Reshaping a minibinder against an IclR family transcriptional regulator

The starting design was a 64-residue minibinder that laid one of its strands along a loop of its target, an IclR family transcriptional regulator. All structures and binding outcomes described here were computer predictions, not measurements.

Target sequence: MAVKPLSGVSRALDVVEAVAAHQPVGVTELARLLGQDKSAVQRSLVTLHASKWIRPVDDPQGGRVGRWELSTRPLVIAAESRRRSGLLIHARPMLQELSEQTGETVILAVADDDRIVSVDVVESRRMVRTAPRPGMVFPPATSAAGIALFAAMPDGEAARYGVEPDEPSFAAELERTRRRGWSLNAGAVQAGATSIGAAVLDVDRRPIAALVLSAPSDRLGPDQYQRAGEQVAAAAATLGGTAVY

Starting design: MSRRSRLLPPRYEVRVGADTATVYAGDEVFEIPVADLREILREHGEDAKLAEGQVVRLDLAPRR

A model of the two together, with the target as the first chain:
Amino acid sequence: MAVKPLSGVSRALDVVEAVAAHQPVGVTELARLLGQDKSAVQRSLVTLHASKWIRPVDDPQGGRVGRWELSTRPLVIAAESRRRSGLLIHARPMLQELSEQTGETVILAVADDDRIVSVDVVESRRMVRTAPRPGMVFPPATSAAGIALFAAMPDGEAARYGVEPDEPSFAAELERTRRRGWSLNAGAVQAGATSIGAAVLDVDRRPIAALVLSAPSDRLGPDQYQRAGEQVAAAAATLGGTAVY
Amino acid sequence: MSRRSRLLPPRYEVRVGADTATVYAGDEVFEIPVADLREILREHGEDAKLAEGQVVRLDLAPRR
């Protein structure tokens, strides 16, 4: 007998990811988001709460009952995963150095199957700064992270992420990124935020991560793009040259 | 004025609207005029533009 996935477990995992993305969130909205009936979602929520993956969010002053948020259990699991990652351990000093040199926020992103995900962030020491967070999912076609990764991948790989390869703005930025070694997003993901990315390549020239500089646009304008791009690309190249797999 | 600032989380997420900014401070959400927020930042030596639609992290306590 071939072993098949347990559909109930798969559905509960879909629910925990929907809670993570939309918290605080109730059963009715979750059912709509997931295309599942309300009673099935409720059983998943009860299971996730009993196993301490989610907890109820109540306003002591009379807020609505029945909304959910992540508990701390996912954080503990993620911290253990981070502690064992060679990429994250080796990348952290480079993220810190680039952030010190530029004064801005630096992000490490990875391709995760069909998503591009922030896995580490070194925040700018400036009082006002962009607000990326670990676990943030980047739009694949428009983000500096996505374009930097795709520029280092074989043609056609972007389609796995739902990217239309012939969309003119994506195709144009992809070509610029291949030529100059760094990608640019000026306001297309978040208004007033500019990001510059470069792929971290392993010894076989395969992308293993993207290094992204992120700043408020008033601190990273067009006259700075070339210098910032060169700094990000150089840091990514150094990290790829020292990465241990 | 109250000394309540030390009772708030040391960092905020701010979503800048046209005339008002929405401030997320731990469990609380409140609105402040963008002009007032700019003045507070200037008092702390920060010359931020705070463009409409911008989302920023803000730290009014000294970072360590």

In the binder's fourth strand, Arg57 and Asp59 formed backbone hydrogen bonds with target Arg129 and Met127, respectively. Binder Leu41, His44, Ala48, Val56 and Leu58 gathered around the hydrophobic target pair Met127 and Val128, while binder residues 53 to 55 met a second target loop, Gln190 to Gly192. Salt bridges joined binder Arg11 and Arg57 to target Glu123, and binder Glu46 to target Arg126 and Arg219. Each step applied one or more swaps to the best binder so far, called the working design.

The first step, Leu58Ile, was predicted to be beneficial for binding. On the fourth strand, leucine had rested against target Met127, whereas isoleucine leaned on Val128, and binder Arg57 gained contact with target Glu123. Isoleucine branches close to the backbone and suits strands, so it may have steadied this segment while keeping it hydrophobic. The swap was kept.

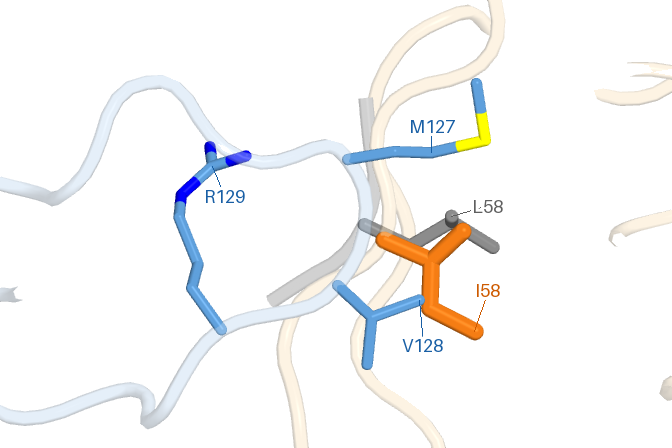
Leu58Ile beside target Met127, Val128 and Arg129, with the old side chain in gray, the new one in orange and target residues in blue. The close-ups each come from a single predicted structure, whose polar contacts are dashed; the description keeps to bonds found in a majority of the models.

The binder with Gln54Asn underperformed the working design in predicted binding. Gln54, early in the same strand, had touched target Gly192 and hydrogen-bonded to its backbone. Asparagine carries the same amide on a shorter arm and might have fallen short, but the variant could not be placed reliably enough to tell. Gln54 stayed.

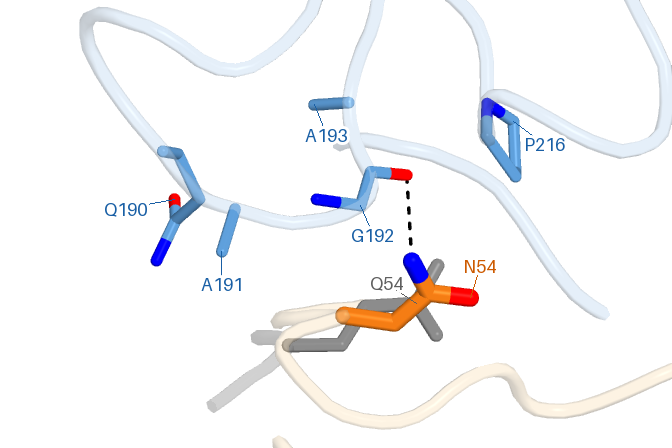
Gln54Asn near target Gln190, Ala191, Gly192, Ala193 and Pro216.

Once Arg57Glu + Ala61Pro was made, the modelled interaction with the target was strengthened. Arg57 had paired with target Glu123 but also lay near the positive charges of target Arg129 and Arg133. Glutamate reversed that arrangement, bridging to Arg129 at the price of lying near Glu123, and retained the backbone hydrogen bond. In the following loop, Pro61 grazed target Met127, where alanine had made no lasting contact. Better charge matching, a stiffer loop or both could explain the gain. Both swaps were carried forward.

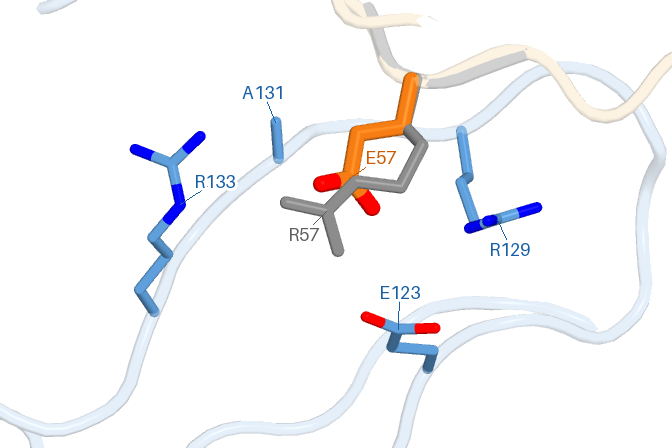
Arg57Glu among target Glu123, Arg129, Ala131 and Arg133.

Calculations indicated that Lys49Leu was roughly neutral toward complex formation. Either residue in this binder loop lay against target Asp218 and hydrogen-bonded to it through the binder's backbone. Lysine had formed no salt bridge there, which may be why its charge was dispensable. The swap was not adopted in this step.

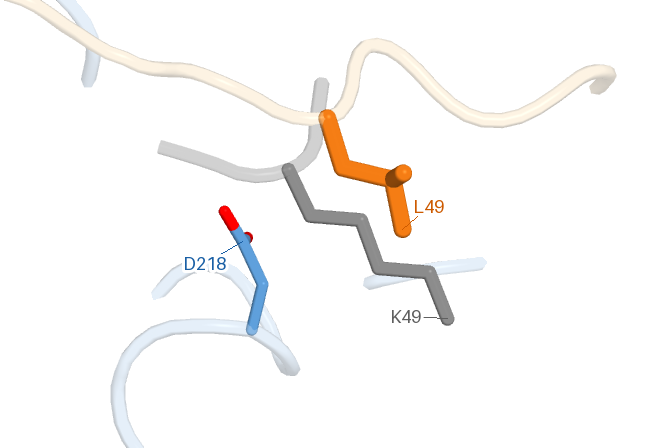
Lys49Leu beside target Asp218.

The predicted outcome of Pro10Gly + Lys49Leu was an improvement in engagement of the target. Leu49 again preserved the contacts with target Asp218, and position 10, in the first strand, had no lasting target contact before or after. Elsewhere, binder Asp59 settled against target Arg129, while Ile58 eased away from target Val128. Since Lys49Leu alone had changed little, Gly10 probably helped, by itself or together with Leu49, perhaps by letting the backbone adjust. Both swaps entered the working design.

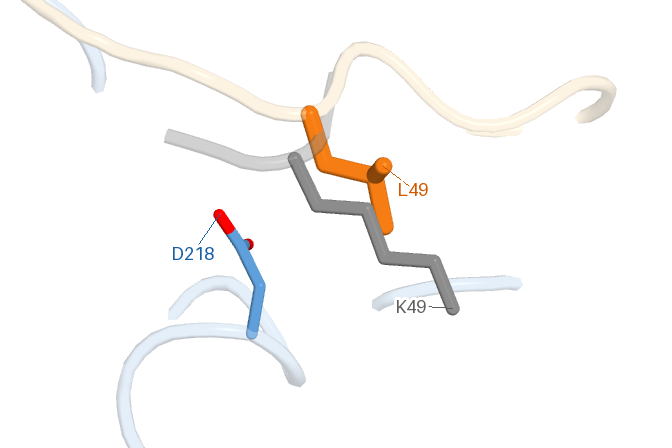
The Lys49Leu swap of this pair, shown with target Asp218.

Following Leu41Asn + Glu52Asp, the binder was expected to bind far less tightly. Leu41, on the helix, had covered target Met127 and Val128, but asparagine reached only Met127. Loop residue 52 brushed target Ala191 in either form, and binder Gly53 lost its backbone hydrogen bond to target Gln190. A polar amide in a hydrophobic cluster was a plausible cause, although the two swaps were not separated. Both were discarded.

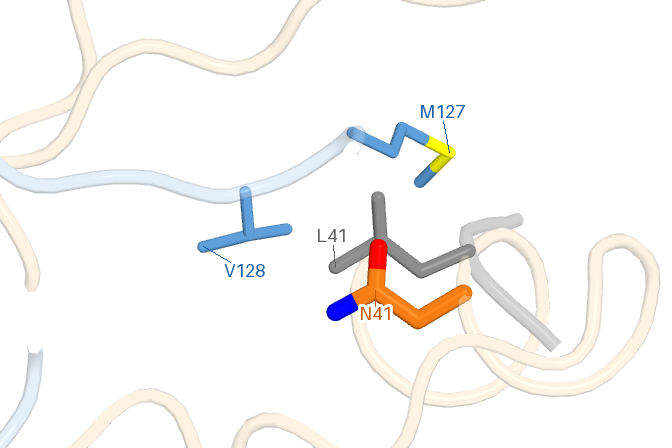
Leu41Asn beside target Met127 and Val128.

Gln54Asn, now tried on the updated working design, was computed to be harmful for binding. Asparagine still touched target Gly192 but no longer hydrogen-bonded to its backbone, and the neighboring bond from binder Gly53 to target Gln190 also disappeared. This supported the idea that glutamine's extra methylene supplied the reach its amide needed. The swap was rejected.

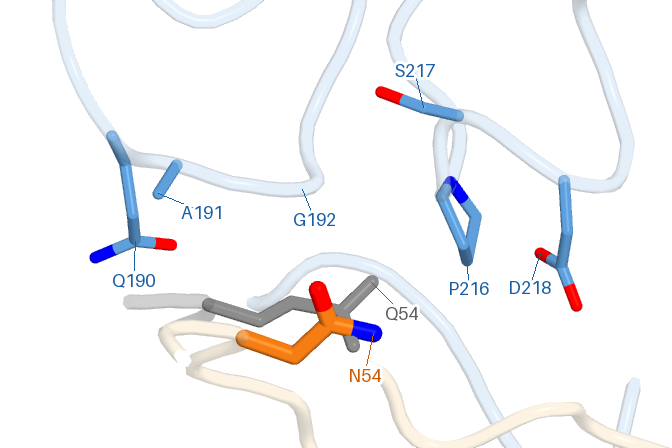
Gln54Asn with target Gln190 to Gly192 and Pro216 to Asp218.

The binder with Gln54His + Val55His fell far short of the working design in predicted binding. His54 stayed against target Gly192 without glutamine's hydrogen bond. His55 kept valine's contact with target Gln190 and added a hydrogen bond to it, but Gly53 lost its own, and binder Asp59 no longer rested on target Arg129. Two bulky rings may have fitted this stretch of strand poorly, and the new bond evidently did not compensate. Neither was kept.

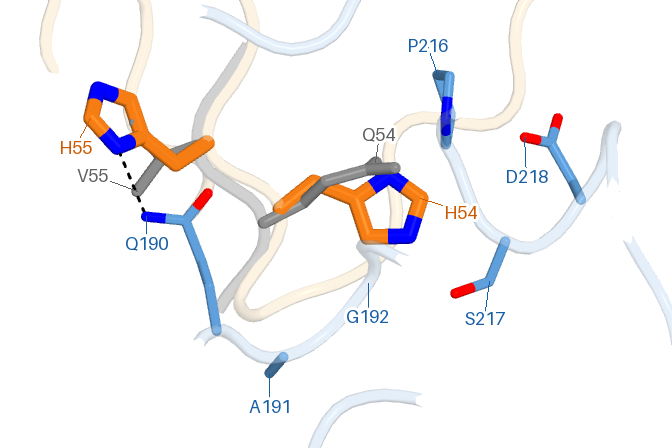
Gln54His + Val55His with target Gln190 to Gly192 and Pro216 to Asp218.

Once Glu46Phe + Glu52Asp was made, the modelled interaction was severely undermined. Loop residue Glu46 had bridged to target Arg126 and Arg219 while lying across Met127 and Val128, and phenylalanine retained only the Met127 contact. Asp52 skimmed target Ala191 as glutamate had. Other contacts shifted too, with binder Ala48 leaving target Val128 and Glu57 gaining a bridge to target Arg133. Lost charge, added bulk or the shorter residue 52 could each have contributed. The pair was dropped.

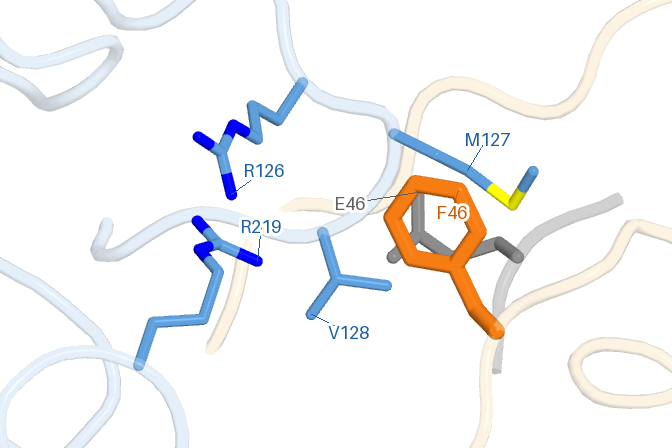
Glu46Phe among target Arg126, Met127, Val128 and Arg219.

Calculations indicated that Asp27Tyr + Asp59Asn disfavored complex formation. Tyr27, at a loop position previously free of steady contact, reached target Pro24 and hydrogen-bonded to target Glu69. Asn59 kept the backbone bond to target Met127 but gave up both the salt bridge and the packing with target Arg129, and the Gly53 bond was lost again. Loosening the central strand may have outweighed the new outlying contacts. The working design stood.

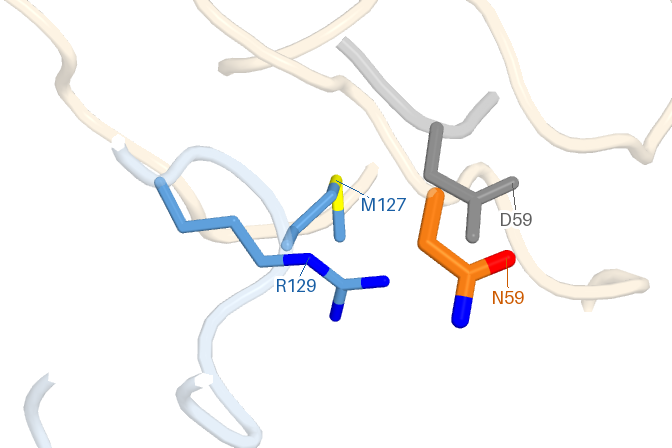
Asp59Asn beside target Met127 and Arg129.

The predicted outcome of Glu13Pro + Glu57Asp was essentially no change in engagement. Pro13, in the first strand, just reached target Arg133, where glutamate had made no steady contact. Asp57 preserved the backbone bond to target Arg129 but moved its salt bridge to Arg133, while binder Leu50 and Ile58 closed onto target Val128. One arginine partner may simply have substituted for another. Neither swap was retained.

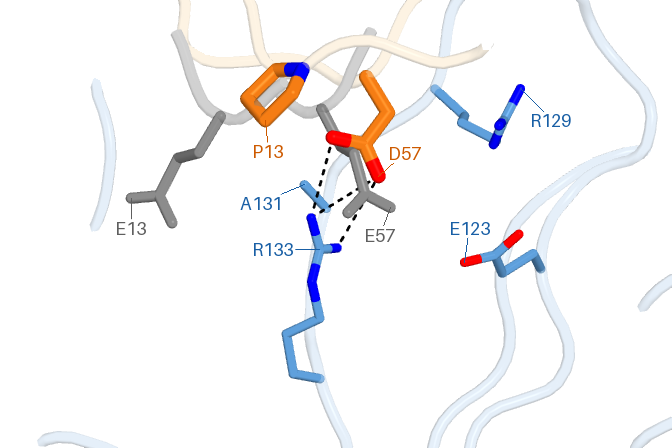
Glu13Pro + Glu57Asp with target Glu123, Arg129, Ala131 and Arg133.

Following Gly53Phe + Asp59Glu, the binder was expected to bind much less tightly. Phe53 lay against target Ala191 in place of glycine's backbone bond to Gln190. Glu59 maintained the backbone bond to target Met127 and the bridge to Arg129, though it no longer nestled against that arginine. Glycine permits backbone shapes that other residues resist, so its replacement was a reasonable suspect, but its effect was not isolated. Both swaps were set aside.

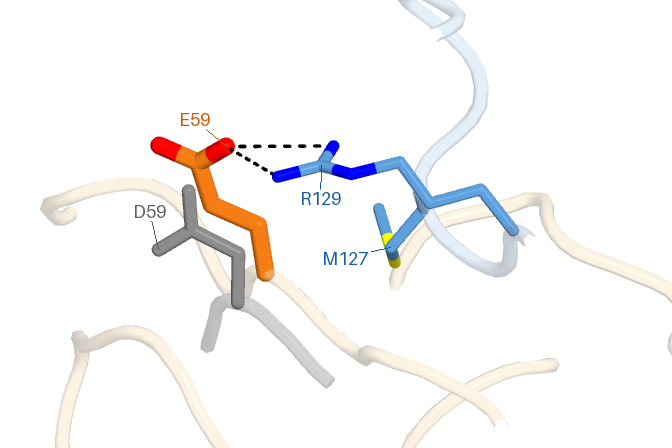
Asp59Glu beside target Met127 and Arg129.

For predicted binding, Glu57Ser + Asp59Val was largely inconsequential. Both strand positions lost their salt bridges to target Arg129, yet both still lay against it and kept their backbone hydrogen bonds. Relief of repulsion from target Glu123, along with valine's preference for strands, may have offset the missing bridges. The Gly53 bond also vanished, suggesting that its loss alone did not explain the earlier setbacks. The working design was unchanged.

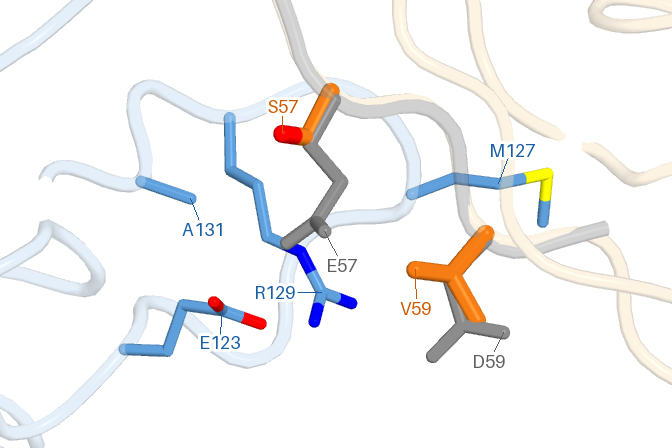
Glu57Ser + Asp59Val with target Glu123, Met127, Arg129 and Ala131.

The binder with His44Leu + Asp59Tyr was predicted to underperform the working design. On the helix, Leu44 touched target Met127 as histidine had. Tyr59 kept the backbone bond and lay against target Arg129 without a salt bridge, while binder Val56 and Glu57 lost their packing on that arginine. Because uncharged valine had been tolerated at 59 alongside Ser57, the ring's bulk or the change at 44 seemed a likelier cause than lost charge alone. The pair was rejected.

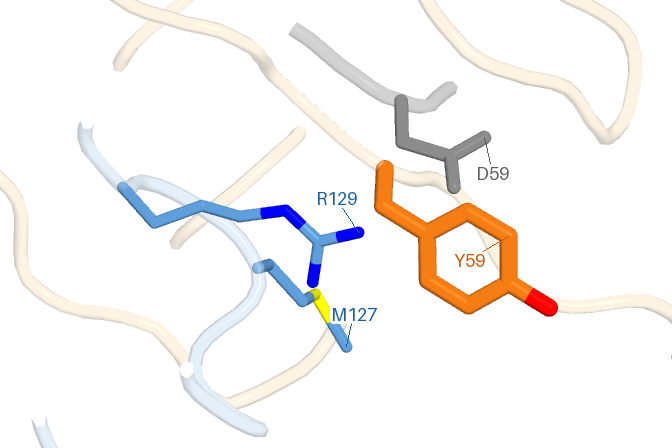
Asp59Tyr beside target Met127 and Arg129.

Once Glu46Ala was made, the modelled interaction was preserved at about the level of the working design. Alanine gave up the bridges to target Arg126 and Arg219 and the contact with Val128, and only grazed Met127. Such bridges may earn little because charged groups must shed water to form them. In hindsight, the failure of Glu46Phe + Glu52Asp probably owed more to the ring or to Asp52 than to lost charge. Glu46 remained.

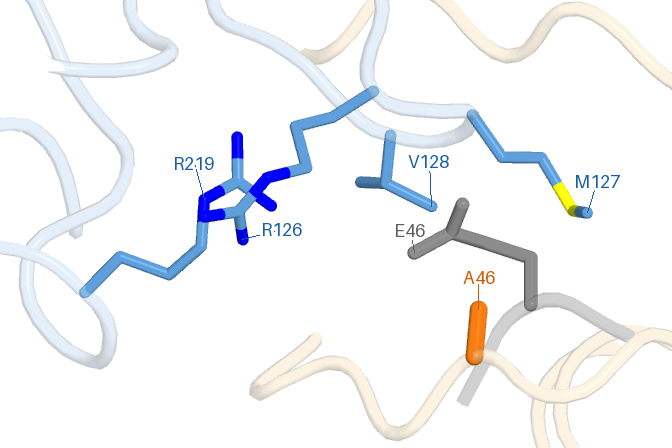
Glu46Ala among target Arg126, Met127, Val128 and Arg219.

Calculations indicated that Glu57Asp + Ile58Asn strongly disfavored complex formation. Glu57 had bonded to target Arg129, and Ile58 had lightly touched target Met127 and Val128, but the variant yielded no trustworthy arrangement for comparison. Since Asp57 had been tolerated in another pairing, suspicion fell on Asn58, whose polar side chain might have unsettled the strand or the binder's own core. Neither swap was kept.

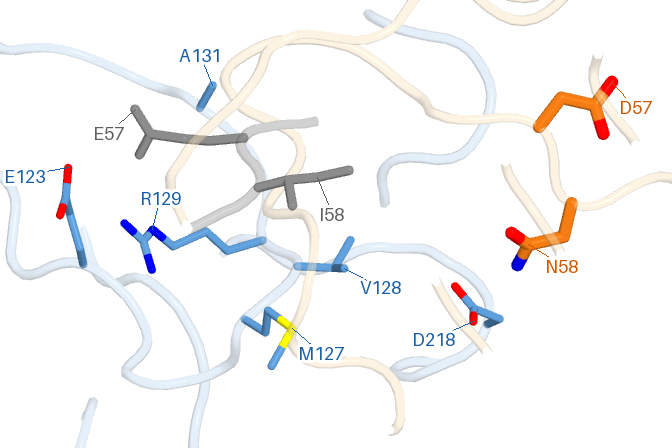
Glu57Asp + Ile58Asn laid onto the earlier design's pose, with target Glu123, Met127, Val128, Arg129, Ala131 and Asp218.

The computed outcome of Asp27Arg + Val55Thr was no appreciable change in engagement. Arg27 reached target Pro24, which aspartate had not, while Thr55 touched target Gln190 more lightly than valine had. The Gly53 bond and the packing of Asp59 on target Arg129 were lost. Threonine's resemblance to valine in shape may have limited the disturbance, or small gains and losses may have cancelled. The swaps were not adopted.

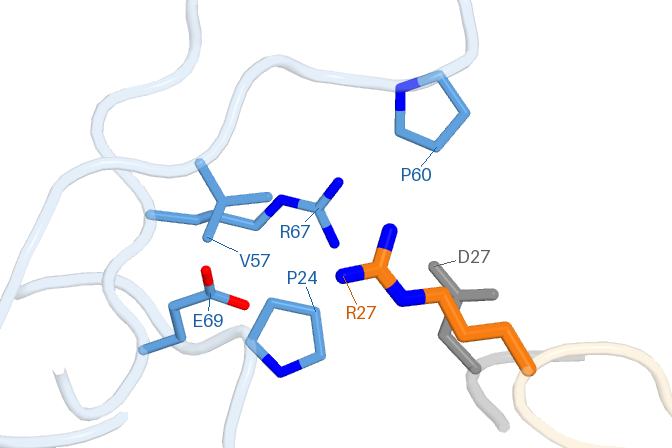
Binder swap Asp27Arg near target Pro24, Val57, Pro60, Arg67 and Glu69.

The best design overall was therefore the one reached in the fifth step, carrying Pro10Gly + Lys49Leu + Arg57Glu + Leu58Ile + Ala61Pro. Its predicted binding was far better than that of the starting design, and its interface was modelled with confidence.

Final design: MSRRSRLLPGRYEVRVGADTATVYAGDEVFEIPVADLREILREHGEDALLAEGQVVEIDLPPRR

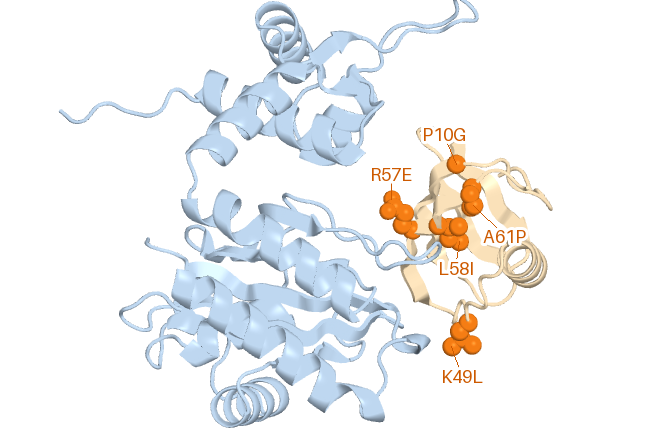
The whole final complex, with the target in pale blue, the binder in pale orange and the side chains that differ from the start as orange spheres.

For this target, the predictions favor a binder strand that pairs its backbone with target Arg129 and Met127 through positions 57 and 59. Glutamate at 57 and aspartate at 59 suit the nearby target arginines, although serine and valine together did about as well. Around target Met127 and Val128, the favored design offers hydrophobic side chains at Leu41, Val56 and Ile58, with His44 and Pro61 alongside. At the second target loop, it has glycine at 53, a glutamine at 54 long enough to bond to target Gly192, and a compact branched residue at 55. Glycine at 10 appears to help indirectly, at least alongside Leu49, whereas charge at 46 or 49 seems optional.

The clearest thing to avoid is shortening Gln54. With less certainty, because the swaps came in pairs, the predictions also argue against asparagine at 41, 58 or 59, aspartate at 52, glutamate at 59, and bulky rings at 46, 53 to 55 or 59.